# Substitutions in an antibody Fv against a MoaD/ThiS family protein

The starting design is an antibody Fv that rests its VH loops against strands and neighbouring loops of a MoaD/ThiS family protein from a Desulfurococcaceae archaeon. All structures and binding outcomes here are computed, and none has been tested experimentally.

Target sequence: MPVLRVHVLSDRLAKLLQCNEASIKVESGSYSINELIELISSHIHNIKSVLEKMRDSIFVAINGQVRYNYDEKIDVVDDVKIVIFEVGAGG

Starting design: VH: EVKLVESGGGLVKPGGSLKLSCAASGFTFKDNMMSWVRQTPEKRLEWVVSIFPDGRSLYLDSVKGRFTVSRDNARNILYLQMTSLRSEDTAMYFCARTDFEADYVYLILPVWGAGTSVTVSS VL: DVLMTQTPLSLPVSLGDQASISCRSSQTLYYGNGITYLDWFLQKPGQSPKLLIYKTSNRASGVPDRFSGSGSGTDFTLKISRVEAEDLGVYYCFQSTINSATFGGGTKLEIK

Numbering is sequential along each chain, and binder residues are marked VH or VL.

In CDR-H2, VH F52 lies against target F59 and V87, VH P53 and D54 meet target Y68, and VH L58 touches target V87 and G88. VH R56 hydrogen-bonds to the backbone of target R55 and I58. In CDR-H3, VH F100 sits on target V66 and F85, VH A102 on target G64, and VH V105 on target L9 and F85, while VH D103 forms a salt bridge with target K81.

Each mutant is built from and compared with the template, meaning the best design so far.

## VH P to R at position 53 and VL I to T at position 98

The predicted result for this mutant is a loss of binding relative to the template. VH R53 meets target Y68 as the proline does, while VL T98 loses the isoleucine's faint touch on target E86 and V87. Giving up either a rigid proline or some hydrophobic surface could be costly, but the two effects cannot be separated here. Neither substitution is kept.

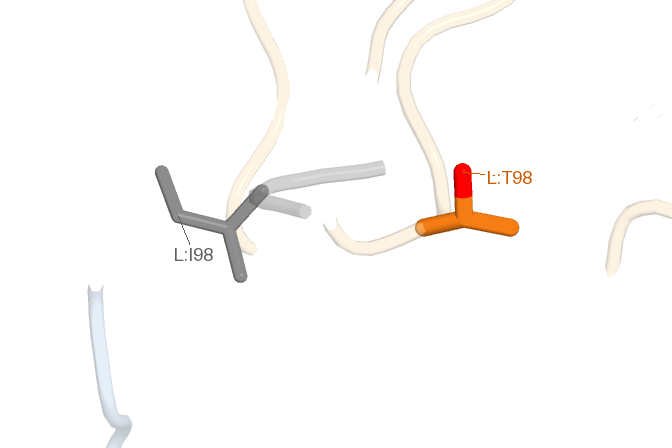
VL I to T at position 98, with the old binder laid onto the new pose, the old side chain gray and the new one orange; target residues, blue in close-ups, are too distant to be drawn. These views use one predicted model apiece and draw its polar contacts as dashes; a bond that most other predictions lack is treated as absent in the text.

## VH F to W at position 100

With this substitution, modelled binding is far worse. VH F100 rests on target V66 and F85, whereas the tryptophan mutant cannot be placed reliably on the target. The larger ring may not fit this hydrophobic patch. The template stands.

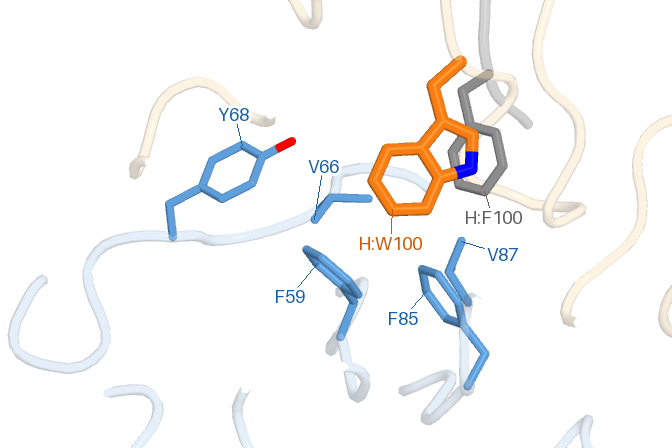
VH F to W at position 100, with target F59, V66, Y68, F85 and V87.

## VH L to N at position 58 and A to P at position 102

This mutant's engagement with the target is predicted to strengthen. VH N58 keeps the leucine's contacts with target V87 and G88. VH P102 reaches target A61 and V66 as well as G64, the alanine's only partner. Proline adds nonpolar surface and restrains a loop, while asparagine can suit a partly exposed site, but neither can be credited separately. The double mutant becomes the template.

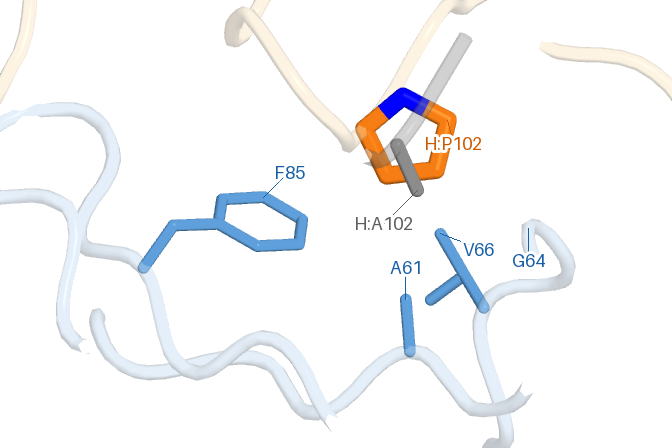
VH A to P at position 102, with target A61, G64, V66 and F85.

## VH F to G at position 52

Modelled with the target, this mutant seems a much weaker binder. In the template, VH F52 lies against target F59, Y68 and V87. Glycine holds no stable contact, and the Fv shifts. VH R56 loses its hydrogen bond to target R55, and VH P102 leaves target A61 and G64.

New contacts from VH M33, W47 and N58, to target F59, A89 and S57 respectively, do not compensate. The ring probably anchors the pose, and it stays.

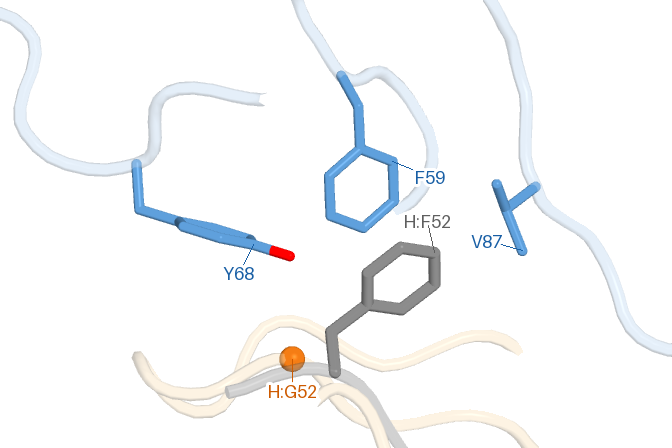
VH F to G at position 52, with target F59, Y68 and V87.

## VL N to E at position 33

The sequence with this substitution is expected to bind about as tightly as the template. VL N33 only grazes target L9, and the glutamate has no lasting contact, so the new charge probably lies too far out to matter. It is not carried forward.

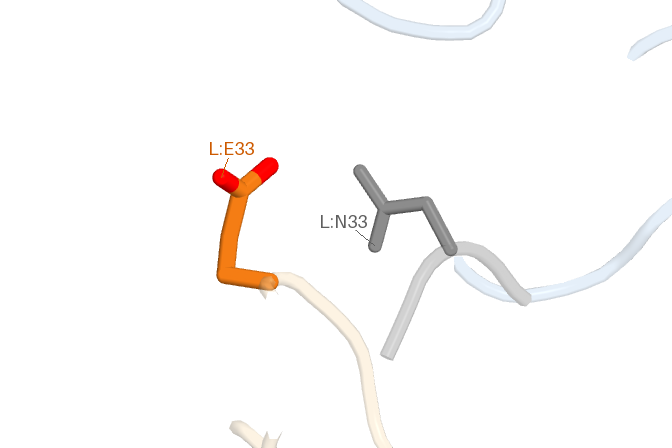
VL N to E at position 33, with the old binder laid onto the new pose and no target residue near enough to draw.

## VH D to V at position 54

Taken on its own, this substitution is predicted to disfavor binding strongly. Valine keeps the aspartate's contact with target Y68 and adds target F59, while VH F52 gains target F85. However, VH R56 trades its backbone hydrogen bonds to target R55 and I58 for a bond to the target V87 backbone and a contact with target S57. VH N58 also leaves target V87.

The aspartate may help orient the nearby arginine, a job that extra hydrophobic contact cannot replace. The template is unchanged.

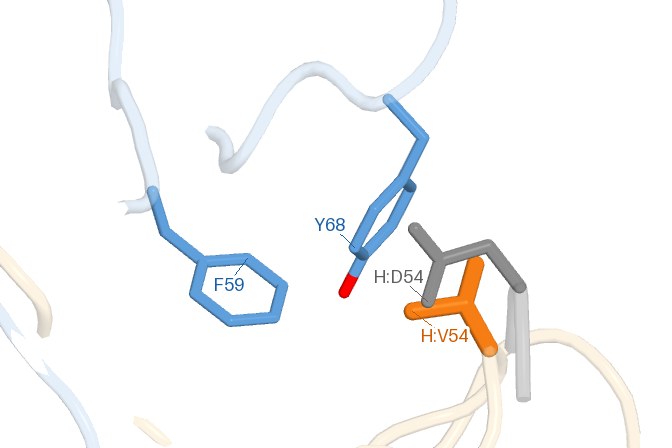
VH D to V at position 54, with target F59 and Y68.

## VH Y to L at position 106

For this mutant, computed binding shows a gain over the template. Neither side chain is in steady contact with the target, but VH F52 now reaches target F85. The smaller residue may let the loops settle differently, though the contacts do not establish a cause. VH L106 joins the template.

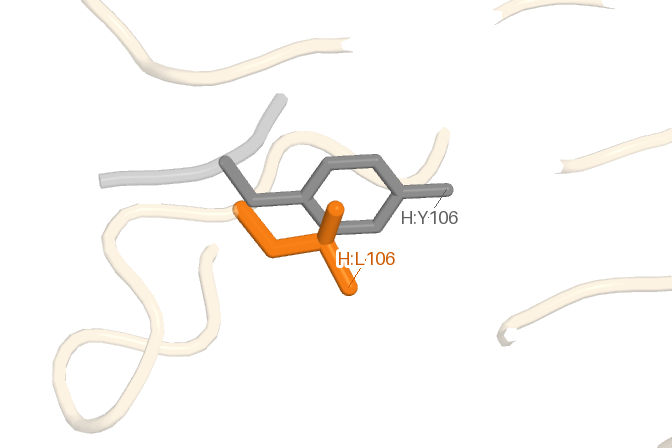
VH Y to L at position 106, with no target residue near enough to draw.

## VH D to Y at position 54

With tyrosine here, predicted binding is far worse. VH D54 sits against target Y68, but the mutant has no trustworthy pose to compare. Since valine also fares badly, the position seems to need aspartate's charge or compact polar shape. The aspartate stays.

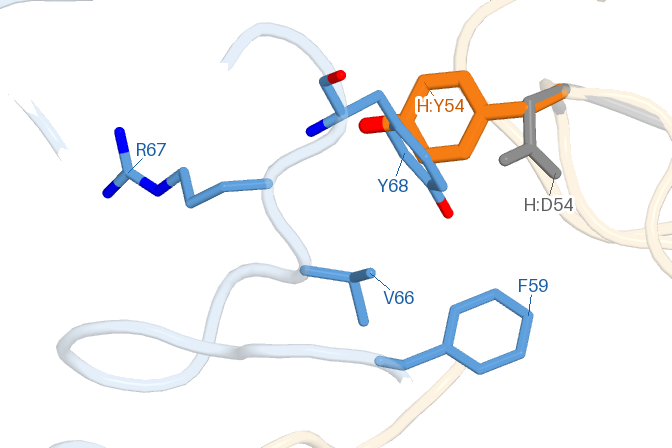
VH D to Y at position 54, with the mutant laid onto the template's pose beside target F59, V66, R67 and Y68.

## VH S to A at position 57

This mutant's modelled engagement with the target holds about steady. Serine and alanine both just brush target V87, suggesting that the hydroxyl contributes little. The template keeps its serine.

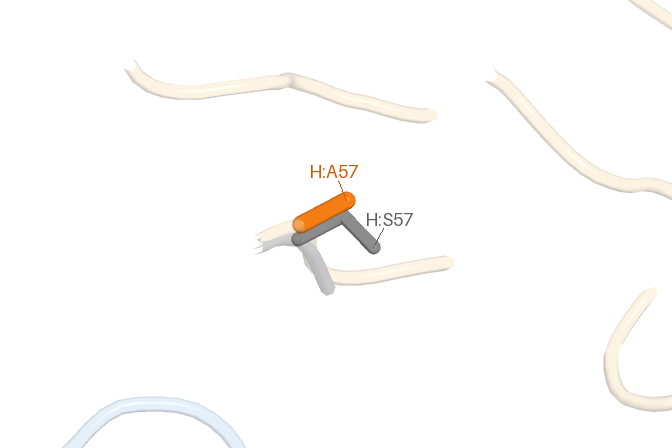
VH S to A at position 57, with no target residue close enough to appear.

## VH R to E at position 56

Modelled in the complex, this mutant appears to be a far weaker binder. VH R56 lies along target D56 and F59 and donates hydrogen bonds to the backbone of target R55 and I58. With glutamate, no dependable pose emerges. Its carboxylate cannot donate those bonds and may be repelled by target D56. The arginine is retained.

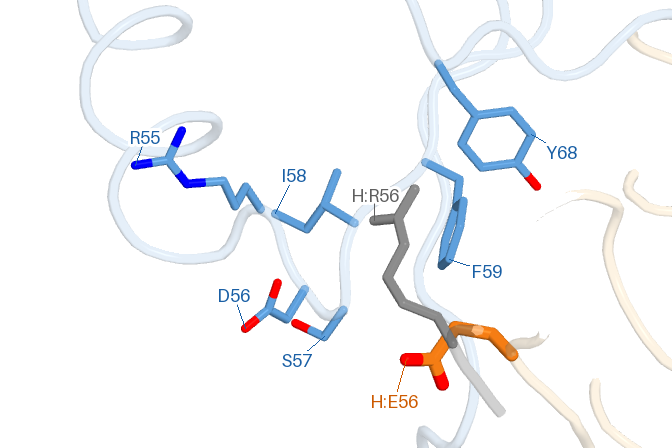
VH R to E at position 56, with target R55, D56, S57, I58, F59 and Y68.

## VH F to I at position 100

The sequence carrying isoleucine is predicted to bind much more loosely. VH I100 keeps the phenylalanine's contact with target F85 but misses target V66. Elsewhere, VH F52 loses target F85, and VL N99 loses a hydrogen bond to the target E86 backbone.

Together with the tryptophan result, this suggests that the patch needs the size and flat shape of phenylalanine, beyond simple hydrophobicity. The template stands.

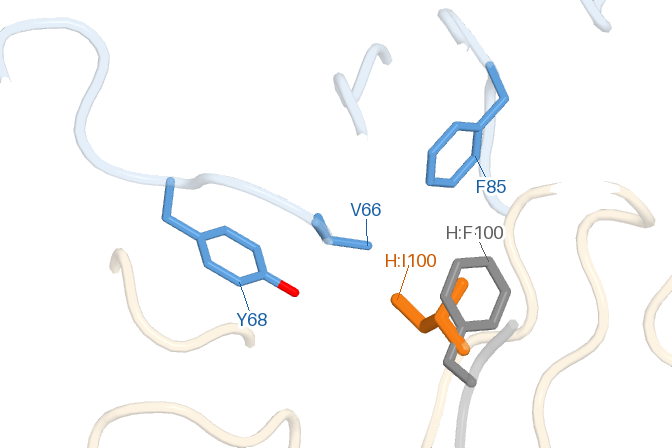
VH F to I at position 100, with target V66, Y68 and F85.

## VH N to T at position 58 and P to A at position 102

Taken together, these substitutions are predicted to disfavor binding. VH T58 touches target V87 as the asparagine does, while VH A102 keeps target G64 but gives up target A61 and V66. The visible change is at VH position 102, but this pair alone cannot show which substitution is responsible. Neither is kept.

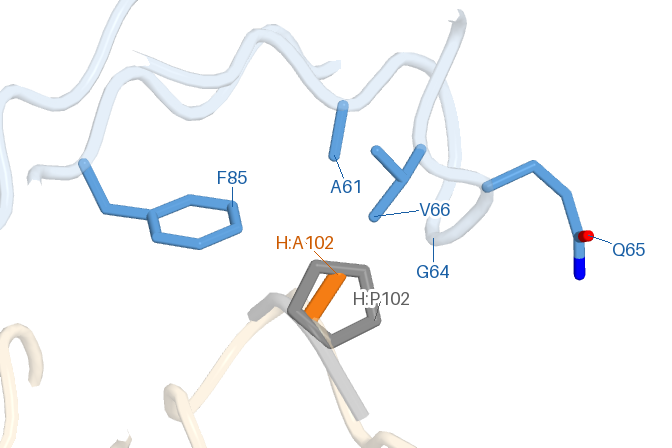
VH P to A at position 102 in the double mutant, with target A61, G64, Q65, V66 and F85.

## VH F to G at position 52 and VL G to L at position 32

For this mutant, predicted binding shows a large loss relative to the template. Beforehand, VH F52 meets target F59, Y68, F85 and V87, while VL G32 only skims target L9. Afterwards, the Fv's placement is uncertain. Removing the ring is already very costly alone in an earlier template and probably suffices here, leaving the leucine's effect unknown. Neither substitution is kept.

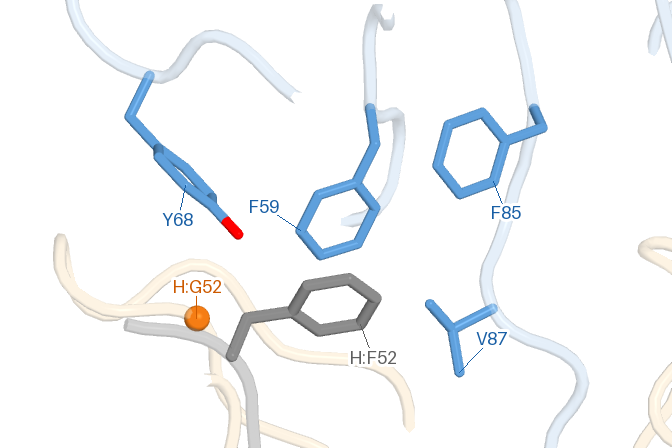
VH F to G at position 52 in the double mutant, with target F59, Y68, F85 and V87.

## VH P to A at position 102

Under this single substitution, computed binding is about unchanged. Alanine again touches only target G64, so the proline's contacts with target A61 and V66 seem to add little.

The loss seen when it is paired with VH T58 therefore points to the threonine, alone or in combination. It also hints that VH N58 matters in the earlier gain, although the contacts do not explain why. The template retains proline.

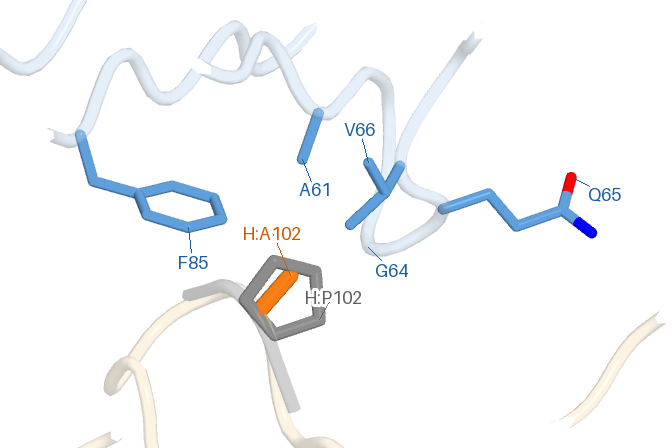
VH P to A at position 102, with target A61, G64, Q65, V66 and F85.

## VH V to L at position 105

This mutant's engagement with the target is expected to strengthen. In the current template, VH V105 touches only target F85. Leucine keeps that contact and also reaches target L9, which the valine meets in the starting design. Its extra length probably bridges the two hydrophobic residues better. The mutant becomes the template.

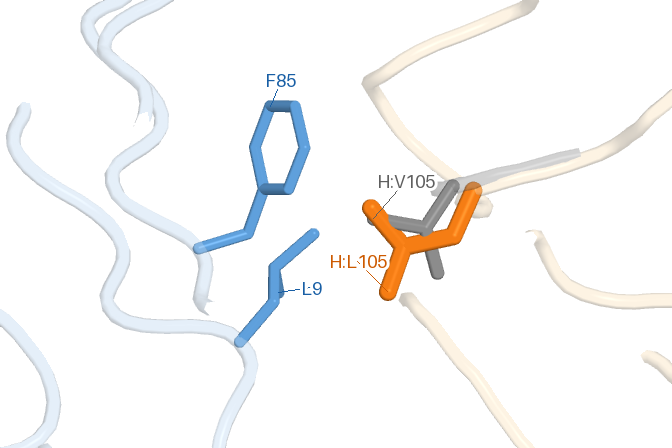
VH V to L at position 105, with target L9 and F85.

## The final design and what the target wants

The best design overall carries VH N58, P102, L105 and L106. It is predicted to bind far better than the start, with a confidently modelled interface.

Final design: VH: EVKLVESGGGLVKPGGSLKLSCAASGFTFKDNMMSWVRQTPEKRLEWVVSIFPDGRSNYLDSVKGRFTVSRDNARNILYLQMTSLRSEDTAMYFCARTDFEPDYLLLILPVWGAGTSVTVSS VL: DVLMTQTPLSLPVSLGDQASISCRSSQTLYYGNGITYLDWFLQKPGQSPKLLIYKTSNRASGVPDRFSGSGSGTDFTLKISRVEAEDLGVYYCFQSTINSATFGGGTKLEIK

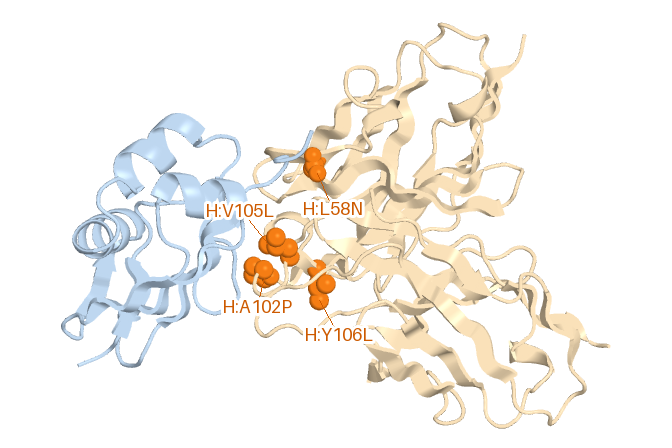
The whole final complex, with the target pale blue, the binder pale orange and the side chains that differ from the start as orange spheres.

The predictions favor phenylalanines at VH 52 and 100, covering the largely hydrophobic face formed by target F59, V66, Y68, F85 and V87. Beside them, they favor VH R56 as a hydrogen-bond donor to the target backbone, and the small, acidic VH D54. Leucine is preferred at VH 105, spanning target L9 and F85, and at VH 106, probably indirectly. Asparagine seems to suit VH 58, while VH 102 accepts proline or alanine.

The final model also keeps the VH D103 salt bridge to target K81 and bonds VL N99 to the backbone of target E86 and G88, though no mutant tests either position. The predictions argue most strongly against removing the ring at VH 52, placing valine or tyrosine at VH 54, reversing the charge at VH 56, or using a larger ring or branched aliphatic side chain at VH 100.